# Side-chain swaps in an antibody Fv against a polymerase nucleotidyl transferase domain-containing protein

Target sequence: MERIAYFKSPERFVREMKEHIYKVVKEFEIYIFGSAVRGDYSPGLSDIDVAIVSDEFKDRDKKLQVYDLLFEKYFHTPFEFHILTKRQWEFYRRFIGDDLVKV

Starting Fv: VH: QVQLVQSGAEVKKPGSSVKVSCKASGGNFGLAYHHWVRQAPGQGLEWIGRIIVNEDDINYNQKFKGRATITADKSTSTAYMELSSLRSEDTAVYYCARRSIIDRGDILYWGQGTLVTVSS VL: QIQLTQSPSSLSASVGDRVTITCSASSSVSSVYWYQQKPGKAPKAWIYYASKLASGVPSRFSGSGSGTDYTLTISSLQPEDFATYYCQQENFRSLTFGGGTKVEIK

Structure prediction before any mutation:
């Protein structure tokens, strides 16, 4: 799959990700942020940042399970994953501002 | 502009430990990958591990798991790598390298390197 | 874990020669980065996202590739180009470096 396809419709892939993540985590939110949301990305230069947010990630074993799950399927894609507690996500939010989309 | 300044060269005996520091200026210290990489004389680059400070997320190359400890101090914007049970083959230049999570045009910025010599 | 295999491990060439270095990944990767390293110095970012030259890199350098196979090309080798070149990939878990290609000037 060409790199540009990920940038044109990132939400489609993130919805697929949600289906996999639900097998490990009961409740979470998932967001796309950064240049992919602003539309100022360069497909050859940018990453698509994805935040998976749940207080279940206070358990490092669950955090690692989600990392392994996402790595197995998406390691070759421009997606960059951030597995965060709600408090860690609040810190990201201070610097991201409104450049995010909840999926 | 990100700058990374590492601690000075060290000479160590086998079996001891070394702790290398990397002070960052510029950018957001907490929202970056802080990598450690080493290079033995005449050899290639070898990734040791990295920390994402705001995520409390540390990952190690399996080769170094159990001997390497990566930490950071937010108040001084300094990352650390400690390698224990040193052997002569741990003689290398140790680099810190940093990539921003949120800044566009992500590349690795490298420190100047720290020579660690392990000799009896 | 993804492995990067560079070829050749070393080469010797004359000023003006065309030089090609390859980097093969054990499985498909999103992209590859190239670094130039001179003796006693830290590596410098040289080419990122397979094909974009870092600031200040001469136009005689180019990069290409996708999936598993990537190349760095020097169209007309200059004396200042002798160095070791490393390919690198990064995913959200780890870094991987190729073994390096040492370019020597005859």
């Amino acid at each position: 799959m060409e790199r540009i396809a990920y940038f044109k419709s990132p939400e489609r892939f993130v919805r697929e990700m949600k289906e996999h993540i639900y097998k490990v985590v009961k409740e979470f939110e998932i967001y796309i942020f950064g240049s992919a949301v602003r539309g100022d990305y360069s497909p050859g230069l940018s990453d698509i940042d994805v935040a998976i947010v749940s207080d279940e990630f206070k358990d490092r074993d669950k955090k690692l399970q989600v990392y392994d799950l996402l790595f197995e399927k998406y390691f070759h894609t421009p997606f960059e994953f951030h597995i965060l507690t709600k408090r860690q996500w609040e810190f990201y939010r201070r610097f991201i501002g409104d450049d995010l989309v909840k999926v | 502009q990100v700058q990374l300044v590492q601690s000075g060269a060290e000479v160590k005996k086998p079996g001891s430990s070394v702790k290398v520091s990397c002070k960052a200026s510029g950018g957001n210290f907490g929202l970056a990958y802080h990598h450690w990489v080493r290079q033995a004389p005449g050899q290639g680059l070898e990734w040791i591990g990295r920390i994402i400070v705001n995520e409390d997320d540390i990952n190690y190359n399996q080769k170094f798991k159990g001997r390497a400890t990566i930490t950071a101090d937010k108040s001084t914007s300094t990352a650390y790598m400690e390698l224990s049970s040193l052997r002569s083959e741990d003689t290398a230049v140790y680099y810190c390298a940093r990539r921003s999570i949120i800044d566009r045009g992500d590349i690795l910025y490298w420190g100047q390197g720290t020579l660690v010599t392990v000799s009896s | 874990q993804i492995q990067l295999t560079q070829s050749p491990s070393s080469l010797s060439a004359s000023v003006g020669d065309r030089v090609t270095i390859t980097c093969s990944a054990s499985s498909s990767v999103s992209s590859v980065y190239w670094y130039q390293q001179k003796p006693g110095k830290a590596p410098k970012a040289w080419i990122y996202y397979a094909s974009k030259l870092a600031s200040g890199v001469p136009s005689r350098f180019s990069g290409s590739g996708s999936g598993t196979d990537y190349t760095l090309t020097i169209s007309s080798l200059q004396p200042e180009d002798f160095a070791t070149y490393y390919c690198q990939q990064e995913n959200f878990r780890s870094l991987t470096f190729g073994g390096g290609t040492k370019v020597e000037i005859k």

The site on this nucleotidyl transferase domain protein includes two helical patches rich in aromatics. VH covers F91, Y92 and F95, while VL covers Y67, L70 and F71. The site also contains acidic D47, D49 and E80, and a loop bearing L45.

Binder residues carry the prefix VH or VL, and unprefixed residues belong to the target. Numbering is sequential along each chain. All structures and binding changes are computational predictions, not measurements. Each variant is compared with the working design, the best so far, which is initially the starting Fv.

## VH L31M/VL R93L

Compared with the starting Fv, VH L31M/VL R93L produces equivalent predicted binding. Methionine lies against F91, Y92 and F95, as leucine does. VL L93 gives up the arginine's salt bridge to D68 but keeps F71 and adds Y67, so nonpolar contact may offset the lost charge pair. Neither swap is kept.

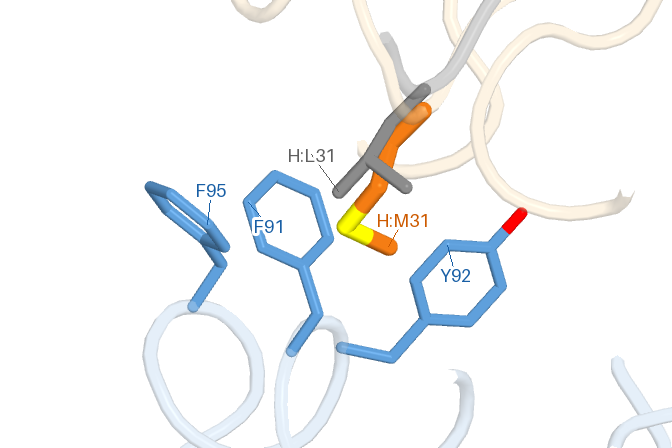
VH L31M beside F91, Y92 and F95, with the old side chain gray, the new one orange and target residues blue. The close-ups each come from a single predicted structure, whose polar contacts are dashed; a bond that most other predictions lack is treated as absent in the text.

## VH D56L

VH D56L is predicted to render the binder far less potent at binding the target. The CDR-H2 aspartate only grazes Q88, and the variant cannot be placed reliably, so contacts do not explain the loss. The loop may need a polar residue here.

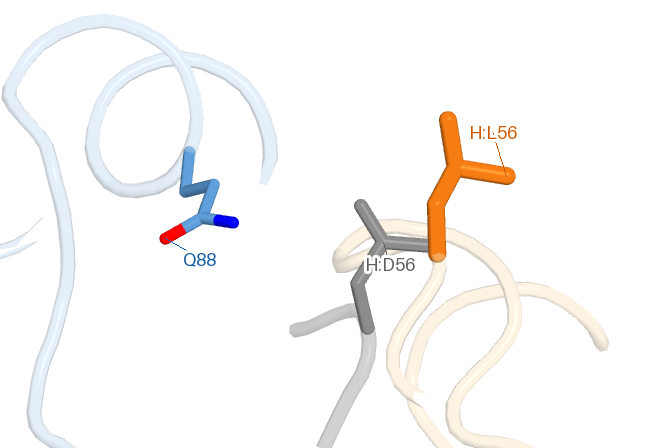
VH D56L beside Q88.

## VL S30L/N91D

Owing to VL S30L/N91D, the modelled complex weakens sharply, with no dependable binding orientation. Leucine lacks the hydroxyl of VL S30, which hydrogen bonds to R3, and aspartate puts a charge where VL N91 brushes F71 and F75. Either change could be responsible.

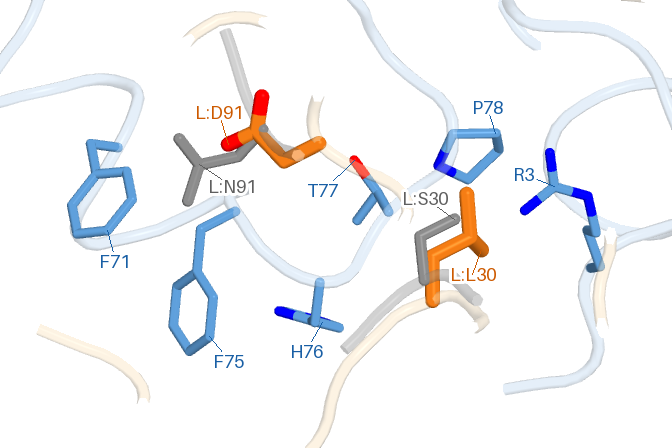
VL S30L/N91D laid onto the earlier pose, near R3, F71, F75 and T77.

## VH L31R/R104A

Against the target, VH L31R/R104A makes for a much worse predicted binder, whose placement is uncertain. VH L31 normally rests on F91, Y92 and F95, whereas VH R104 hardly reaches D40. A charge forced into the aromatic patch is a plausible cause, although the swaps are not tested separately.

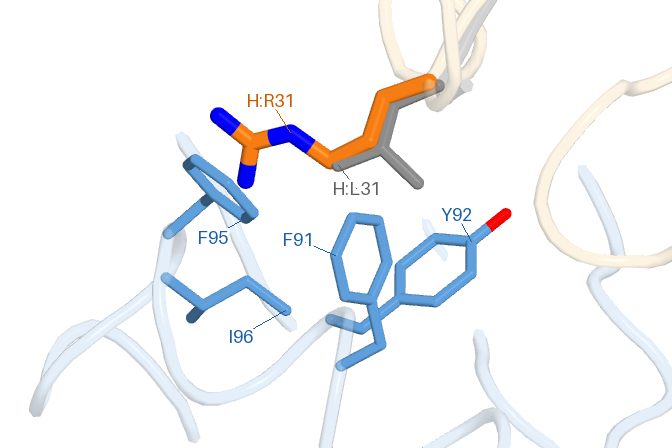
VH L31R laid onto the earlier pose, beside F91, Y92, F95 and I96.

## VH D56N/I101N

Relative to the working design, VH D56N/I101N produces far looser predicted binding. No reliable complex emerges. VH I101 sits against the rings of H82 and Y92, which a polar asparagine probably covers poorly. VH D56 has little target contact, but its replacement may also contribute.

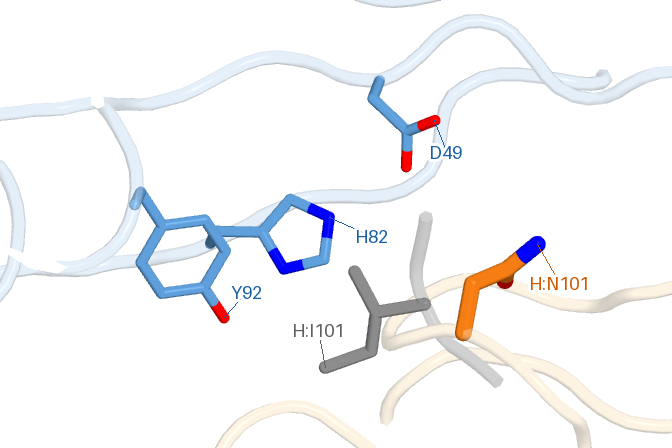
VH I101N laid onto the earlier pose, beside D49, H82 and Y92.

## VH G105E/D106K

VH G105E/D106K renders the binder more potent in the prediction. Neither original CDR-H3 residue engages the target consistently. VH E105 now leans on L45, while VH K106 makes a main-chain hydrogen bond with L45, lies against D47 and forms a salt bridge with D49. Nearby, VH R104 gains contact with D40 and S46.

Reversing a negative charge beside the target's acids is a likely source of the gain, though the credit belongs to the pair. This variant becomes the working design.

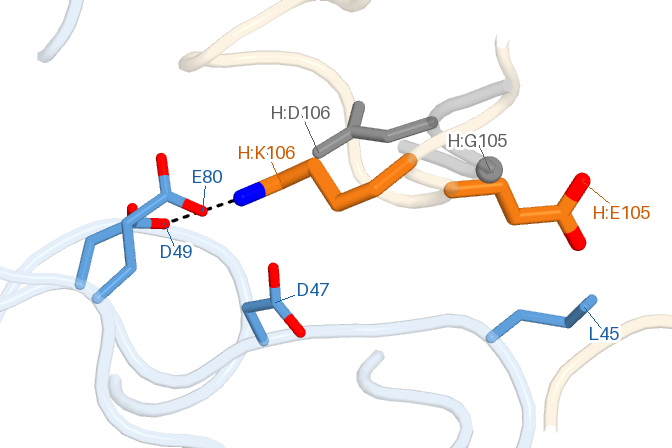
VH G105E/D106K with L45, D47, D49 and E80.

## VH G30L/I102L

Owing to VH G30L/I102L, the modelled complex strengthens. VH L30 reaches F91, where glycine offers no lasting contact. VH I102 only skims F95 in the working design, but leucine, which branches farther from the backbone, settles among F33, Y92, F95 and I96.

Fuller hydrophobic coverage appears to outweigh the loss of the VH N28 contact with F95 and of the VL Y49 hydrogen bonds to the L45 and S46 backbone. Both swaps are carried forward.

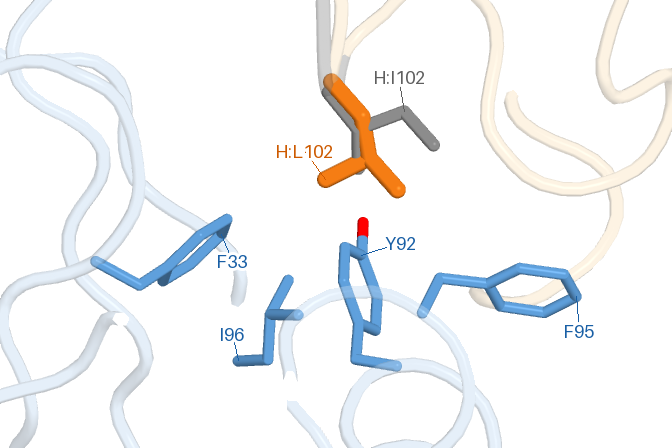
VH I102L among F33, Y92, F95 and I96.

## VL F92V

Against the target, VL F92V makes for a worse predicted binder. The CDR-L3 phenylalanine spans Y67, L70, F71, E80 and F81, whereas valine reaches only Y67. VL R93 also loses touch with F71. Valine seems too small for this surface, and phenylalanine stays.

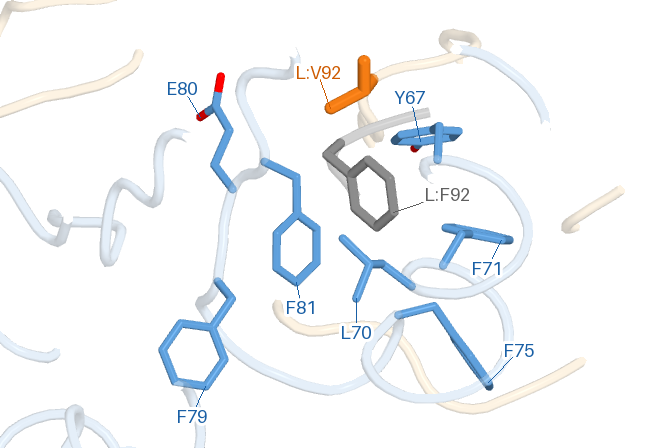
VL F92V with Y67, L70, F71, E80 and F81.

## VH L31I

Compared with the working design, VH L31I produces equivalent computed binding. Both isomers cover F91, Y92 and F95, suggesting that this CDR-H1 position tolerates different hydrophobic shapes. A new hydrogen bond from VH D56 to Q88 brings no evident benefit, and leucine is retained.

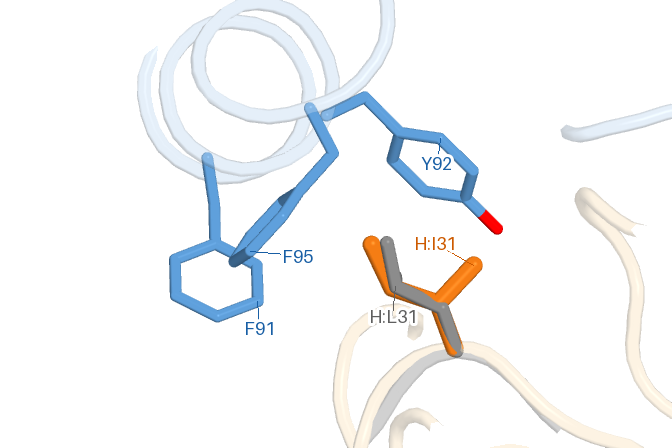
VH L31I against F91, Y92 and F95.

## VH Y33D/VL F92Y

VH Y33D/VL F92Y is predicted to render the binder far less potent. VH Y33 touches and hydrogen bonds to E80, while aspartate makes no stable contact and may be repelled by it. VL Y92 keeps only Y67, perhaps because its hydroxyl fits the largely nonpolar surface poorly.

The disruption extends to CDR-H3, where VH R99 loses its salt bridge to E80 and VH I101 leaves H82 and Y92. Each swap's share is unresolved.

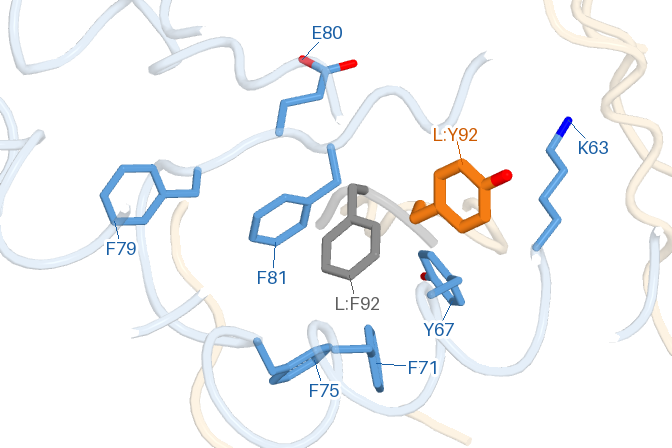
VL F92Y with Y67, F71, E80 and F81.

## VL K52N

With VL K52N, the modelled complex stays about as stable as before. The CDR-L2 asparagine preserves contact with L45 and adds a hydrogen bond to the G44 backbone, while VL Y49 gains bonds to L45 and D47. Such bonds may do little more than replace those to water. The swap is not adopted.

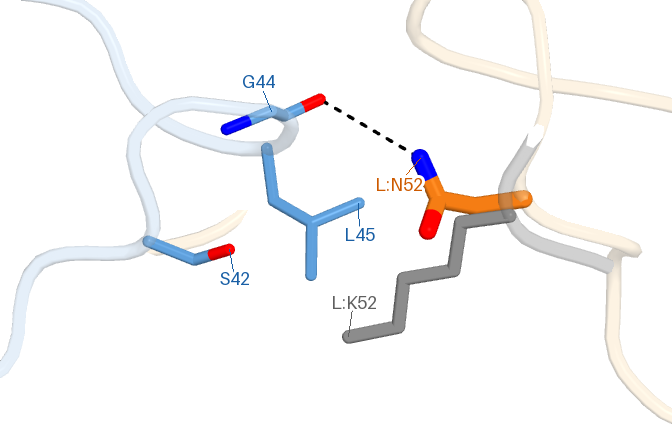
VL K52N near S42, G44 and L45.

## VL Y48H

Against the target, VL Y48H makes for an essentially unchanged binder in the prediction. Histidine at this framework position rests on L45, which tyrosine scarcely reaches. The closer contact apparently adds little, and the working design stands.

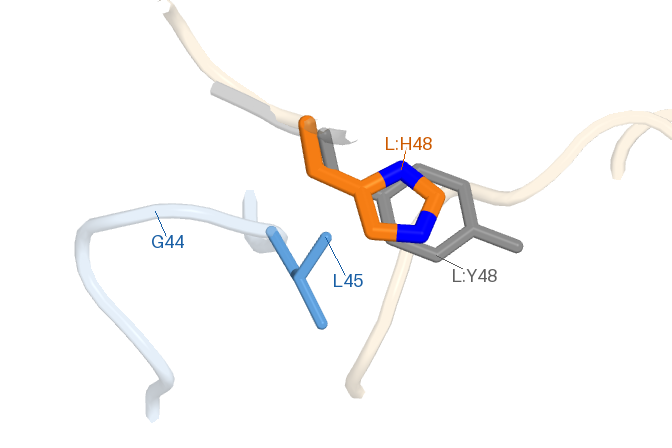
VL Y48H near G44 and L45.

## VH D56N/VL Y49R

Set beside the working design, VH D56N/VL Y49R produces equivalent predicted binding. VL R49 replaces faint contacts at R3 and G44 with a salt bridge to D47, and both touches L45 and bonds to its backbone. VH N56 loses the aspartate's marginal contacts with K63 and Q88.

The Fv also shifts, separating VH Y33 from E80 and bringing VH R50 near the like-charged R60. Gains and losses may cancel, and neither swap is kept.

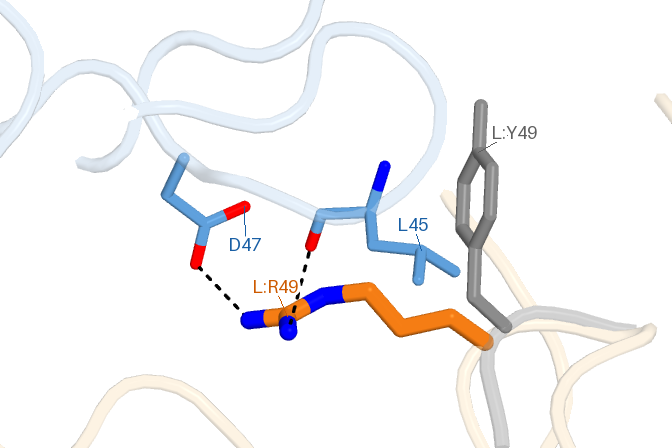
VL Y49R beside L45 and D47, with the old binder laid onto the new pose.

## VL E90R

VL E90R is predicted to render the binder more potent at binding the target. The CDR-L3 glutamate has no regular partner on the target, whereas arginine forms salt bridges with D47 and E80. VL Y49 also gains a hydrogen bond to D47. The swap probably turns repulsion into attraction at the acidic cluster, and it joins the working design.

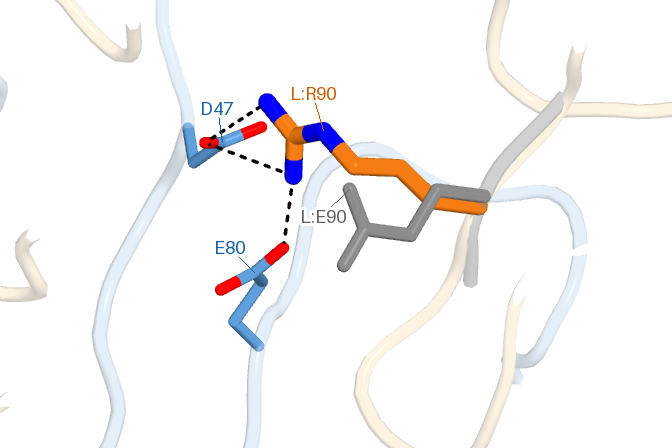
VL E90R with D47 and E80.

## VL N91H/R93L

Owing to VL N91H/R93L, the modelled complex weakens. Histidine retains contact with F71, and leucine retains Y67 and F71, but the D68 salt bridge disappears. In CDR-H2, hydrogen bonds to K63, H82 and Q88 are lost. Because VL R93L is tolerated alongside VH L31M in the starting Fv, the missing salt bridge may not be the whole explanation.

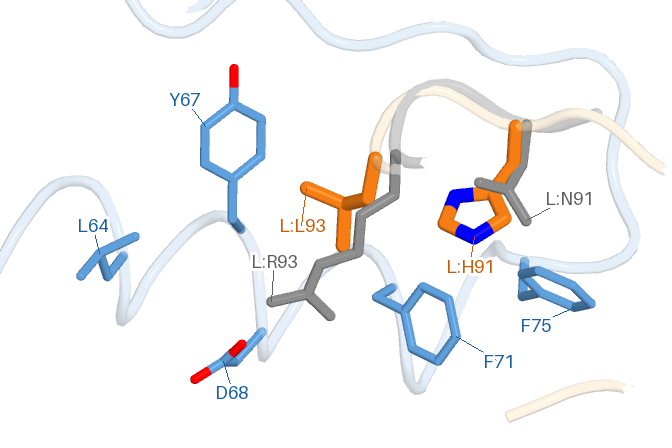
VL N91H/R93L near Y67, D68, F71 and F75.

## VH L31I/N54L

Against the target, VH L31I/N54L makes for a binder of similar predicted strength. Isoleucine again preserves the aromatic contacts. VH L54 stays on F91 and exchanges a hydrogen bond to the Q88 backbone for contact with Y92, while the salt bridge from VH D57 to K63 is lost. The trade appears even and is not carried forward.

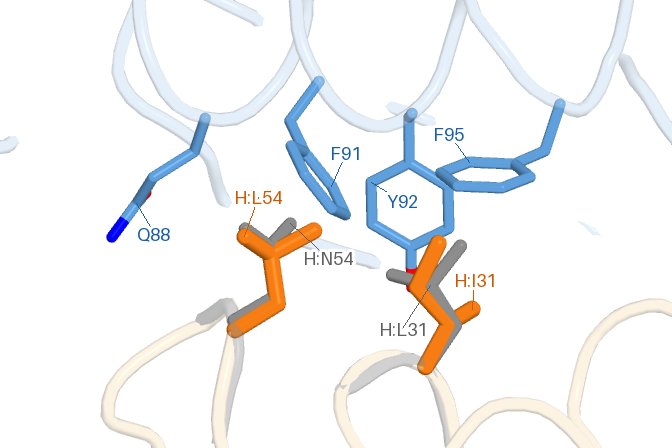
VH L31I/N54L with Q88, F91, Y92 and F95.

## VH N54S/VL R93K

Compared with the working design, VH N54S/VL R93K produces looser computed binding. Serine hydrogen bonds to Y92 instead of Q88, and lysine keeps the arginine's contacts with Y67, D68 and F71. Elsewhere, VH L102 loses I96, VL S30 its bond to T77, and VL Y49 its contact with L45. These scattered losses do not single out either swap.

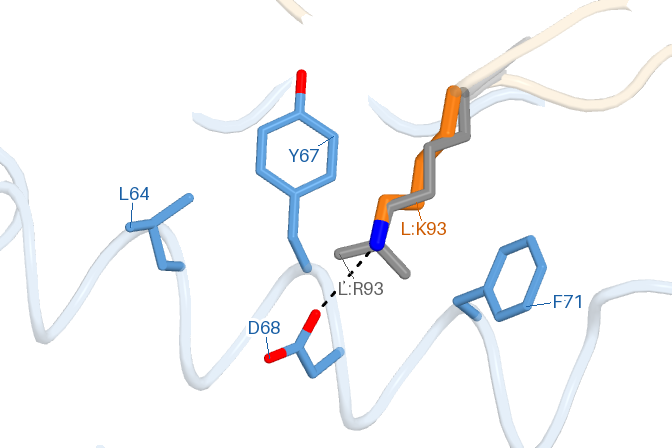
VL R93K near L64, Y67, D68 and F71.

## VH E55W/VL S30N

VH E55W/VL S30N renders the binder much less potent in the prediction. Tryptophan lies against L84, Q88, F91 and Y92 but forfeits the glutamate's side-chain hydrogen bonds to H82 and Y92 and its backbone bonds to K63 and Q88. VL N30 keeps bonds to R3 and H76 but loses the one to T77. The broken CDR-H2 network is the likelier cause, although the pair cannot establish this.

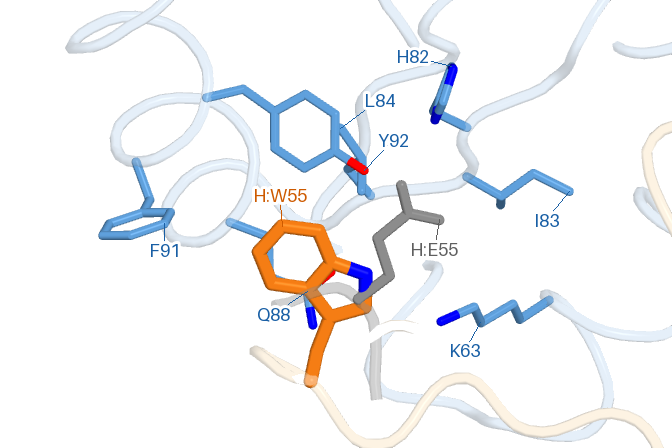
VH E55W with K63, H82, L84, Q88, F91 and Y92.

## Final design and target preferences

The best design combines VH G30L/I102L/G105E/D106K with VL E90R. It has a confidently modelled interface and is predicted to bind far better than the starting Fv.

Final Fv: VH: QVQLVQSGAEVKKPGSSVKVSCKASGGNFLLAYHHWVRQAPGQGLEWIGRIIVNEDDINYNQKFKGRATITADKSTSTAYMELSSLRSEDTAVYYCARRSILDREKILYWGQGTLVTVSS VL: QIQLTQSPSSLSASVGDRVTITCSASSSVSSVYWYQQKPGKAPKAWIYYASKLASGVPSRFSGSGSGTDYTLTISSLQPEDFATYYCQQRNFRSLTFGGGTKVEIK

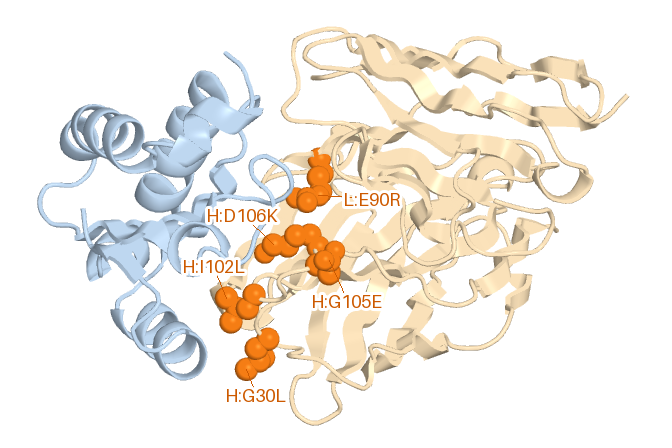
The final complex, with the target pale blue, the binder pale orange and side chains that differ from the start as orange spheres.

The predictions favor positive charge facing the acidic cluster, with VH R99 and VL R90 at D47 and E80, and VH K106 at D49. An added salt bridge is no guarantee, however, as the variant containing VL Y49R shifts the Fv without a net gain.

At the aromatic patches they favor well-fitted hydrophobic side chains. Aliphatic VH L30, VH L31, VH I101 and VH L102 cover the region around Y92, with isoleucine serving equally at VH 31. The patch around Y67 and F71 is best served by phenylalanine at VL 92.

They also favor keeping the polar contacts of VH Y33, VH E55, VL S30 and VL R93, although that evidence comes from paired swaps. The clearest changes to avoid are valine at VL 92 and leucine at VH 56. Paired variants further argue against charge at VH 31, a polar residue at VH 101, an acid facing E80 and a bulky aromatic at VH 55.